# Side-chain substitutions in a minibinder against a bacterial DNA-binding protein

A leucine, set on a helix among charged and polar neighbours, marked the site examined here on a bacterial DNA-binding protein. The starting binder was a helical minibinder of 79 residues. All structures and binding effects described here were computed, and none was measured.

Target sequence: MTGRIDYQIEKYRFTETTESPRLIQQWKDVIAECQENKAGAEERLRIALLNVDYVTSFELPFRLLLTRAPQLIDRVRDELQLSQKNVLFNGKRFGCVYSLKMDLGGIPDEFQYHLATRIRRINAAGINEAPYRQIAQQTKAPRDRLRLALEAGLEVNPLDGLFWFGLQRIAADVLRLRKTGMPVATSEVEVFDTLTGTTRPVPAYRLKV

Starting binder: QRVYRLAFTLERALKRFVRRAESGGDSEDVSDFAEAILRILKKLIDRARDDNGNEDAIELLKDFLKKLERLLSIFRERR

Computed backbone of the complex, before any changes:
Amino acid sequence: MTGRIDYQIEKYRFTETTESPRLIQQWKDVIAECQENKAGAEERLRIALLNVDYVTSFELPFRLLLTRAPQLIDRVRDELQLSQKNVLFNGKRFGCVYSLKMDLGGIPDEFQYHLATRIRRINAAGINEAPYRQIAQQTKAPRDRLRLALEAGLEVNPLDGLFWFGLQRIAADVLRLRKTGMPVATSEVEVFDTLTGTTRPVPAYRLKV
Amino acid sequence: QRVYRLAFTLERALKRFVRRAESGGDSEDVSDFAEAILRILKKLIDRARDDNGNEDAIELLKDFLKKLERLLSIFRERR
Repeated sequence: MTGRIDYQIEKYRFTETTESPRLIQQWKDVIAECQENKAGAEERLRIALLNVDYVTSFELPFRLLLTRAPQLIDRVRDELQLSQKNVLFNGKRFGCVYSLKMDLGGIPDEFQYHLATRIRRINAAGINEAPYRQIAQQTKAPRDRLRLALEAGLEVNPLDGLFWFGLQRIAADVLRLRKTGMPVATSEVEVFDTLTGTTRPVPAYRLKV
Repeated sequence: QRVYRLAFTLERALKRFVRRAESGGDSEDVSDFAEAILRILKKLIDRARDDNGNEDAIELLKDFLKKLERLLSIFRERR
């Protein structure tokens, strides 16, 4: 059992297109403010939405280590009077952008980047993301990815699900698998959070036989 | 309290945005951002009043609103 997991982003672009210097600087400012204030999840989201021209839903787990971004957006949408529109992600209707701007016409309708290849998974046993990447290549359906990972003996936490499997609500999918008779055990792992410099506990799921 | 944390986050965001504008940023961007912040502040003040609210929070938000309007006036005169 691993006690701590660190996630590192290799030097990959978040988009296929070059981000403007303005957007790059805005995100640098957001990260710095989050770190300086040791911001919690909801505060990170507020800081981001108040500083960048637009925020994509699918970048939030990667930029801010958010595991429940949709629920957090629901909490702040009215408070910040956000505008939003659906977008294409890698050619498919997935996710949306959020902005303080009333007119979203100048914000892209499509985004393309390869999130799964950017994250290294590191624990006491070393670098170990390869099995997760292999599962993600075998099938496109997030629920099938979770099932295959558990059947392969992998431990899956919410960040693993978001990073490689496209799982937005892993607990709901685990509940569904349990209803089919799968003996899924829940434990806890510590994840290093670069925005606070400390670890935080998250649930972890594994097949127990 | 949620109101105080939002007010502090708004203030920090505005200060950063003003610094960018003073370093050669687009004055239209400052105006657009300030408009959004004004809408958020006015809504927060209304909510604080409607909730039989925290008078300290309302005072803070009004002080921030006054500061924001002053900064906008100064910035517009430079442009």

That leucine, target L50, lay against binder L10, A13 and F33. Arginines on the binder's first helix paired with target D29, E33, E42, E43 and E79, while its second helix reached target D78, L80 and the loop residue L100. Each step altered the running best, initially the starting binder, and was compared with it.

## 1. R to L at position 5

Changing R to L at position 5, in the first helix, lowered predicted affinity, and the substitution was dropped. The arginine had only grazed target E43, and leucine made no lasting contact. A positive charge near this acidic patch may have helped even without a firm salt bridge.

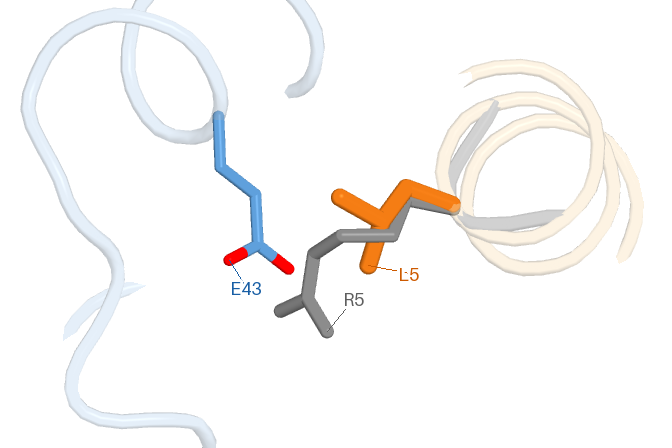
R to L at position 5 near target E43, with the old side chain in gray, the new one in orange and target residues in blue. These views use one predicted model apiece and draw its polar contacts as dashes; the text counts only contacts that most of the models share.

## 2. I to N at position 40

With I to N at position 40, in the second helix, the binder was predicted to bind far more weakly. Asparagine still lay against target L80 and added a hydrogen bond to the backbone of target Q81. However, binder L6, R39 and K43 lost contacts with target E79, Q81 and D78, respectively. A polar amide was probably a poor partner for the leucine, and isoleucine stayed.

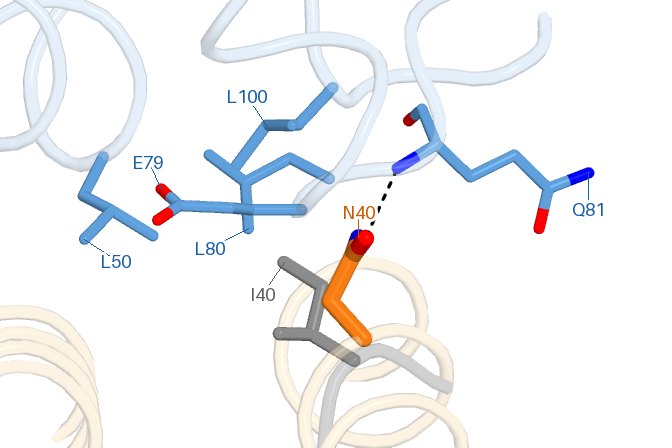
I to N at position 40, with target L50, E79, L80, Q81 and L100.

## 3. L to E at position 10

The substitution of L to E at position 10 scored far below the running best and was discarded. Binder L10 had rested on target L50 from the first helix, whereas the variant could not be placed reliably on the target. Burying a carboxylate against a leucine would likely be costly.

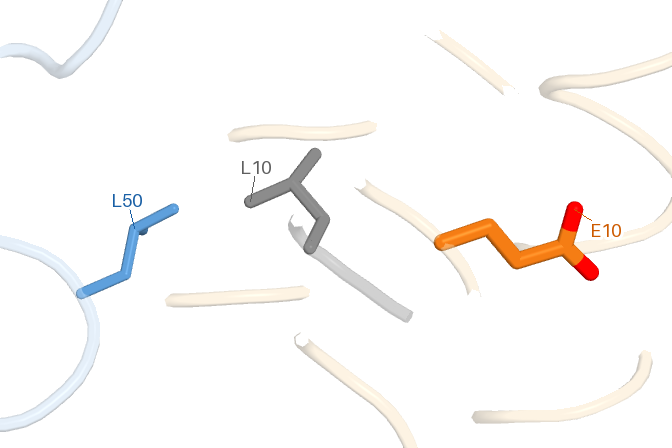
L to E at position 10 beside target L50, with the variant overlaid on the earlier pose.

## 4. F to H at position 33

Exchanging F to H at position 33, in the second helix, raised predicted affinity, and this variant became the running best. Phenylalanine had packed against target L50 and L100. Histidine instead hydrogen-bonded to the L50 backbone, which a phenyl ring cannot do. Binder R5 and R12 gained salt bridges to target E43 and E36, and binder F17 settled against target N51, although binder K43 lost its salt bridge to target D78. The smaller, polar ring may have let the first helix seat better.

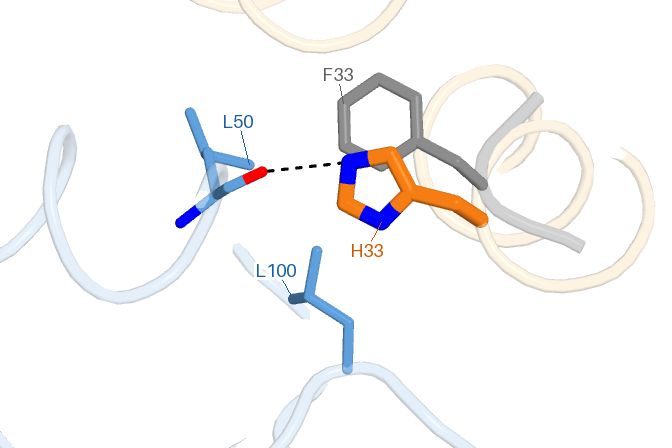
F to H at position 33, with target L50 and L100.

## 5. R to L at position 2, A to G at 13, R to L at 47

Together, R to L at position 2, A to G at position 13 and R to L at position 47 underperformed badly in silico and were set aside. No dependable pose emerged. Binder R2 had bridged to target E42 and E79, A13 had touched target L50, and R47 had brushed target E79. Lost charge or glycine's tendency to loosen helices could have been responsible, but the effects were not separated.

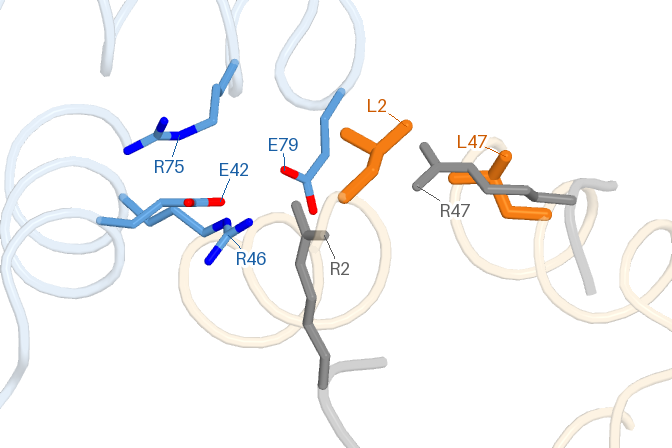
R to L at positions 2 and 47 near target E42, R46 and E79, overlaid on the earlier pose.

## 6. F to Y at position 17, R to F at 39, I to R at 40

Combining F to Y at position 17, R to F at position 39 and I to R at position 40 left the variant far behind in the prediction, so none was kept. Binder F17 had contacted target N51, the R39 backbone target Q81, and I40 target L80. The variant's placement was uncertain. A charge beside L80 was a plausible culprit, given step 2, though the other substitutions could have contributed.

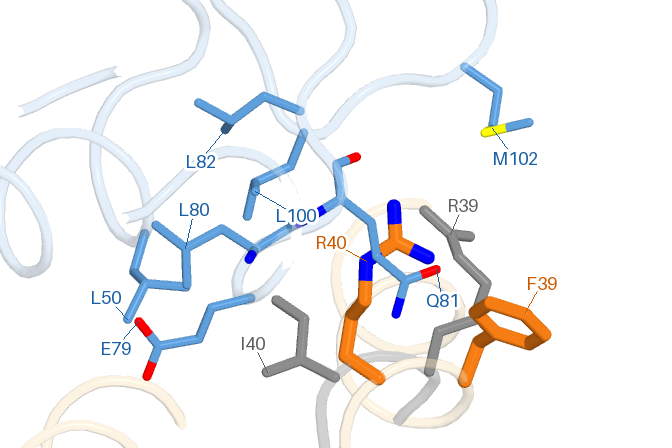
I to R at position 40 and R to F at 39 near target L80, Q81 and L100, overlaid on the earlier pose.

## 7. K to H at position 43

Predicted affinity was essentially unchanged by K to H at position 43, in the second helix, and lysine was retained. Histidine preserved lysine's hydrogen bond to the backbone of target D78, added another to its side chain, and packed against target D78, E79 and Q81. Binder H33 meanwhile lost its bond to target L50, which may have offset these gains.

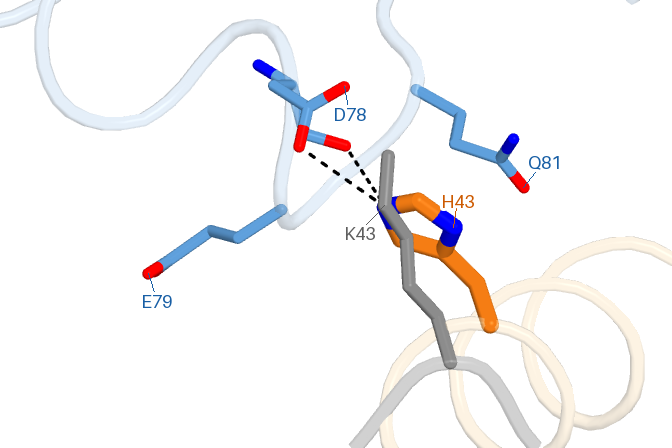
K to H at position 43, with target D78, E79 and Q81.

## 8. R to H at position 5, R to Q at 12, F to Y at 17

A variant carrying R to H at position 5, R to Q at position 12 and F to Y at position 17 had much lower predicted affinity and was abandoned. The pose shifted. Binder H5 hydrogen-bonded to target R46 in place of the salt bridge to E43, and binder Q12 held neither target E33 nor E36. Binder Y17 traded packing on target N51 for a hydrogen bond to the L50 backbone. The new bonds apparently did not repay the lost charge pairs.

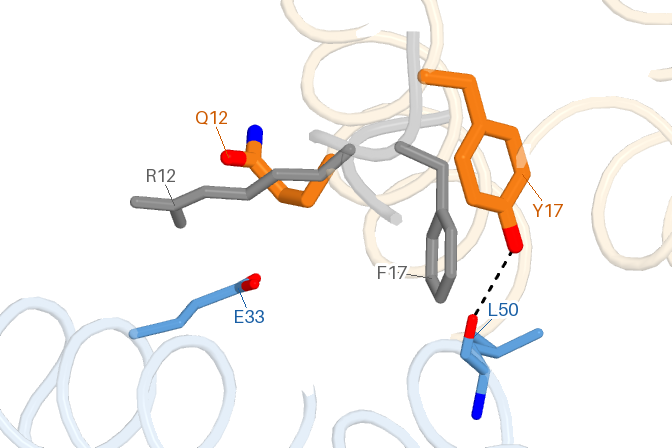
F to Y at position 17 and R to Q at 12 near target E33 and L50, with the old binder overlaid on the new pose.

## 9. A to N at position 36

The binder with A to N at position 36, in the second helix, was predicted to bind more weakly, and alanine remained. Both residues lay against target L100, but with asparagine, binder A13 left target L50 and the first helix's salt bridges rearranged. A larger, polar group may have fitted this nonpolar spot less well.

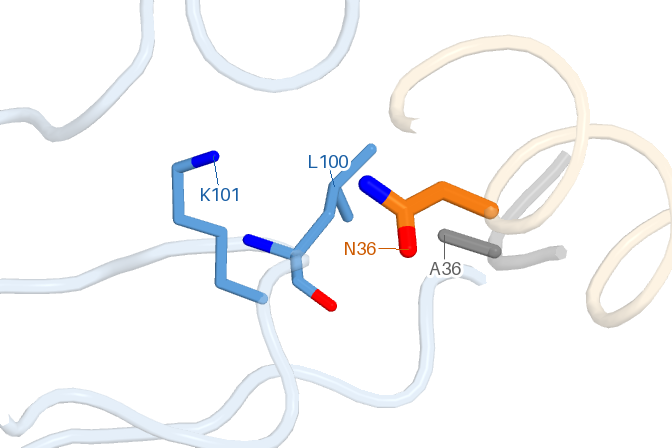
A to N at position 36, with target L100 and K101.

## 10. R to H at position 12

Replacing R to H at position 12, in the first helix, scored far below the running best and was not adopted. Arginine had lain along target E33 and formed salt bridges with E33 and E36, whereas histidine scarcely reached E33. Binder R16 also lost its salt bridge to target D29. Shorter and mostly neutral, histidine probably lacked the reach and charge these glutamates favored.

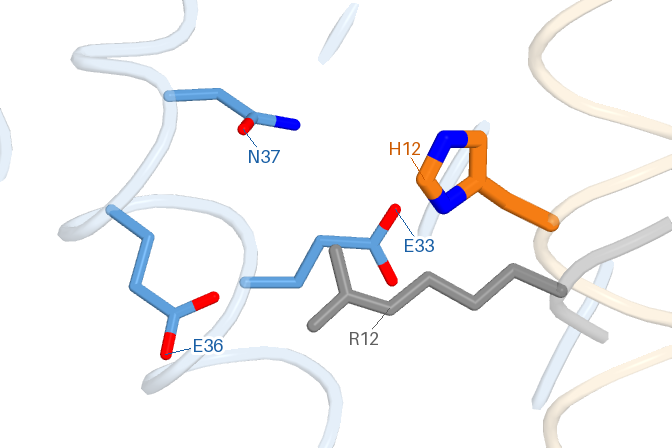
R to H at position 12, with target E33, E36 and N37.

## 11. R to K at position 2, R to K at 76, E to A at 77

With R to K at position 2, R to K at position 76 and E to A at position 77, the variant came out level in the prediction, and the running best stood. Binder positions 76 and 77, in the third helix, made no stable target contact before or after. Binder K2 lost the salt bridges to target E42 and E79, but was also no longer close to the like-charged target R46. Those bridges thus appeared dispensable, at least with a positive residue still present.

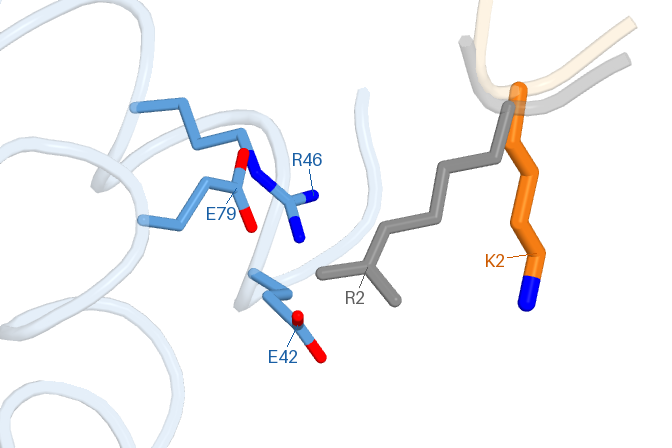
R to K at position 2, with target E42, R46 and E79.

## 12. K to N at position 43

The substitution of K to N at position 43 underperformed in silico and was not carried forward. Asparagine leaned on target Q81 but lacked the hydrogen bond to target D78 that both lysine and histidine had made. Its shorter reach may have explained the difference.

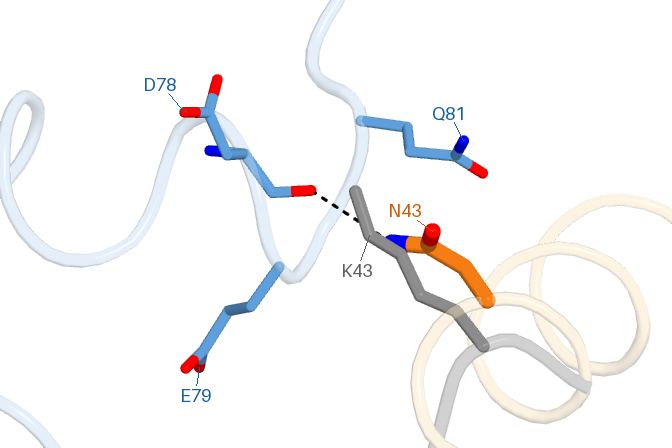
K to N at position 43, with target D78, E79 and Q81.

## 13. R to K at position 16, D to I at 26, I to E at 40

Applying R to K at position 16, D to I at position 26 and I to E at position 40 cut predicted affinity sharply, and all were discarded. No trustworthy pose was obtained. Binder R16 had bridged target D29 and E33 and hydrogen-bonded to N51, a network lysine would struggle to reproduce. Binder D26, in a loop, had no regular partner, while E40 replaced the nonpolar neighbour of target L80. The individual costs remained unknown.

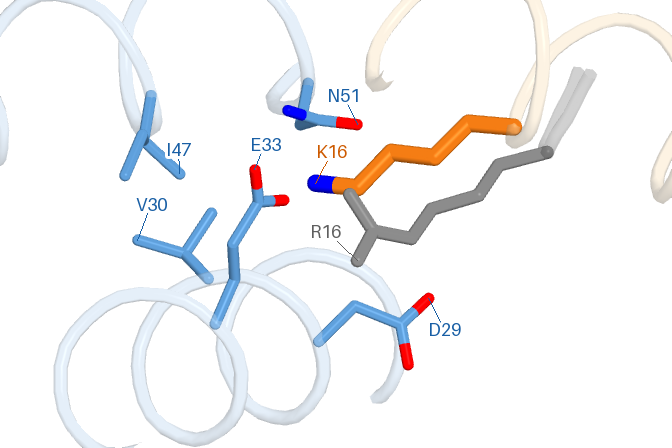
R to K at position 16 near target D29, E33 and N51, overlaid on the earlier pose.

## 14. D to A at position 29, A to S at 34, L to V at 68

The set of D to A at position 29, A to S at position 34 and L to V at position 68 came out behind in the prediction and was dropped. Binder D29 lost its salt bridge to target R22, although binder D26 and D32 took over that pairing. Binder positions 34 and 68 had no persistent target contact, so any effect there was presumably on the binder's own fold. The contacts did not single out a cause.

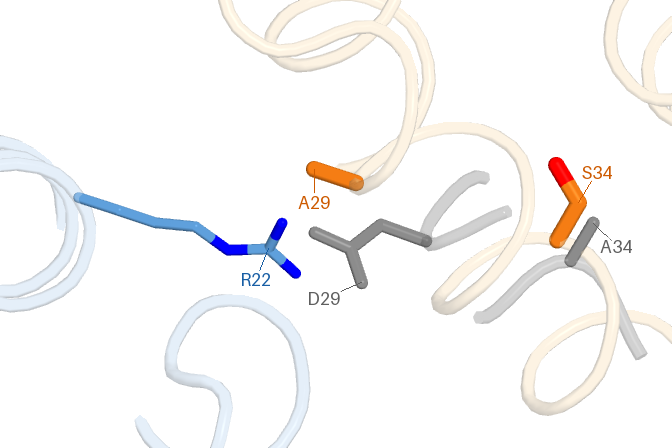
D to A at position 29 and A to S at 34, with target R22.

## 15. R to Q at position 5, R to L at 20, I to T at 40

After R to Q at position 5, R to L at position 20 and I to T at position 40, the binder was predicted to bind much more weakly, leaving the running best in place. Binder Q5 held target E43 by a hydrogen bond instead of a salt bridge. Binder L20 still touched target R22 but could not pair with target D29, and binder T40 still met target L80. Reduced charge and a smaller nonpolar surface may both have mattered.

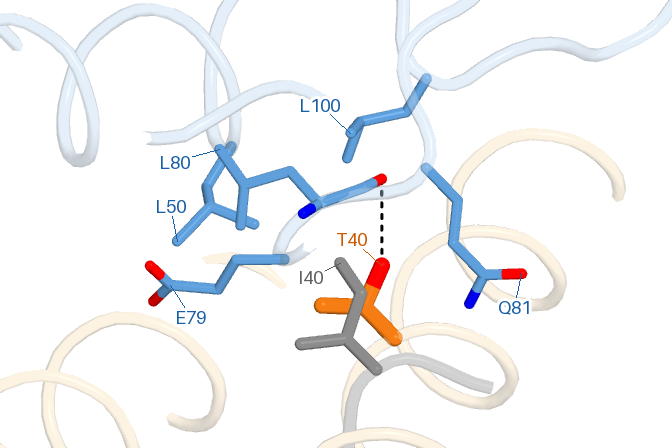
I to T at position 40, with target L50, E79, L80, Q81 and L100.

## 16. L to F at position 6, T to Q at 9, K to H at 43

Introducing L to F at position 6, T to Q at position 9 and K to H at position 43 outperformed the running best in silico, and all were kept. Binder L6 had touched only target E79, whereas the broader phenylalanine also covered R46 and L80. Binder Q9 gave up threonine's contact with target L50, kept I47 and hydrogen-bonded to E43. Binder H43 bonded to target D78 and lay against E79, while binder I40 gained target L100. Since H43 alone had been neutral, the gain probably involved position 6, position 9 or the combination.

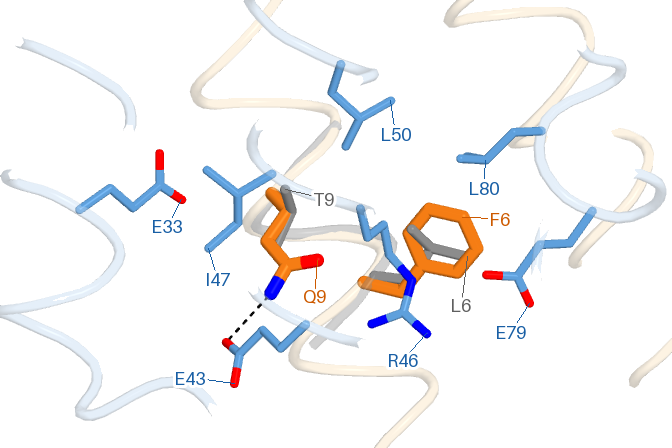
T to Q at position 9 and L to F at 6, with target E43, R46, I47, L50, E79 and L80.

## What the predictions favored at this site

The best design overall came from step 16 and carried F6, Q9, H33 and H43. Its predicted affinity was far higher than that of the starting binder, and its interface was modelled with confidence.

Best design: QRVYRFAFQLERALKRFVRRAESGGDSEDVSDHAEAILRILKHLIDRARDDNGNEDAIELLKDFLKKLERLLSIFRERR

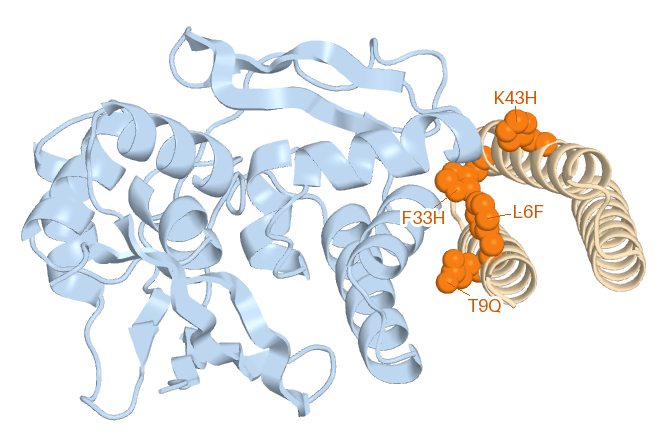
The final complex, with the target in pale blue, the binder in pale orange and side chains differing from the start as orange spheres.

The predictions favored a nonpolar centre: binder L10 against target L50, I40 against L80, and a small A36 against L100. At the target's acidic rim they favored long, positive side chains, most clearly binder R12 facing E33 and E36, and R5 near E43. Binder R16 and R20 also paired with this rim, but were altered only in combinations.

Histidine was preferred to phenylalanine at binder position 33, beside the backbone of target L50, and position 43 suited a lysine or histidine able to hydrogen-bond to target D78. An aromatic ring at binder position 6 and a long amide at 9 were supported only jointly, alongside H43. The predictions argued against polar or charged replacements at binder positions 10, 36 and 40, and against removing the positive charge at 5 or 12, even where new hydrogen bonds appeared.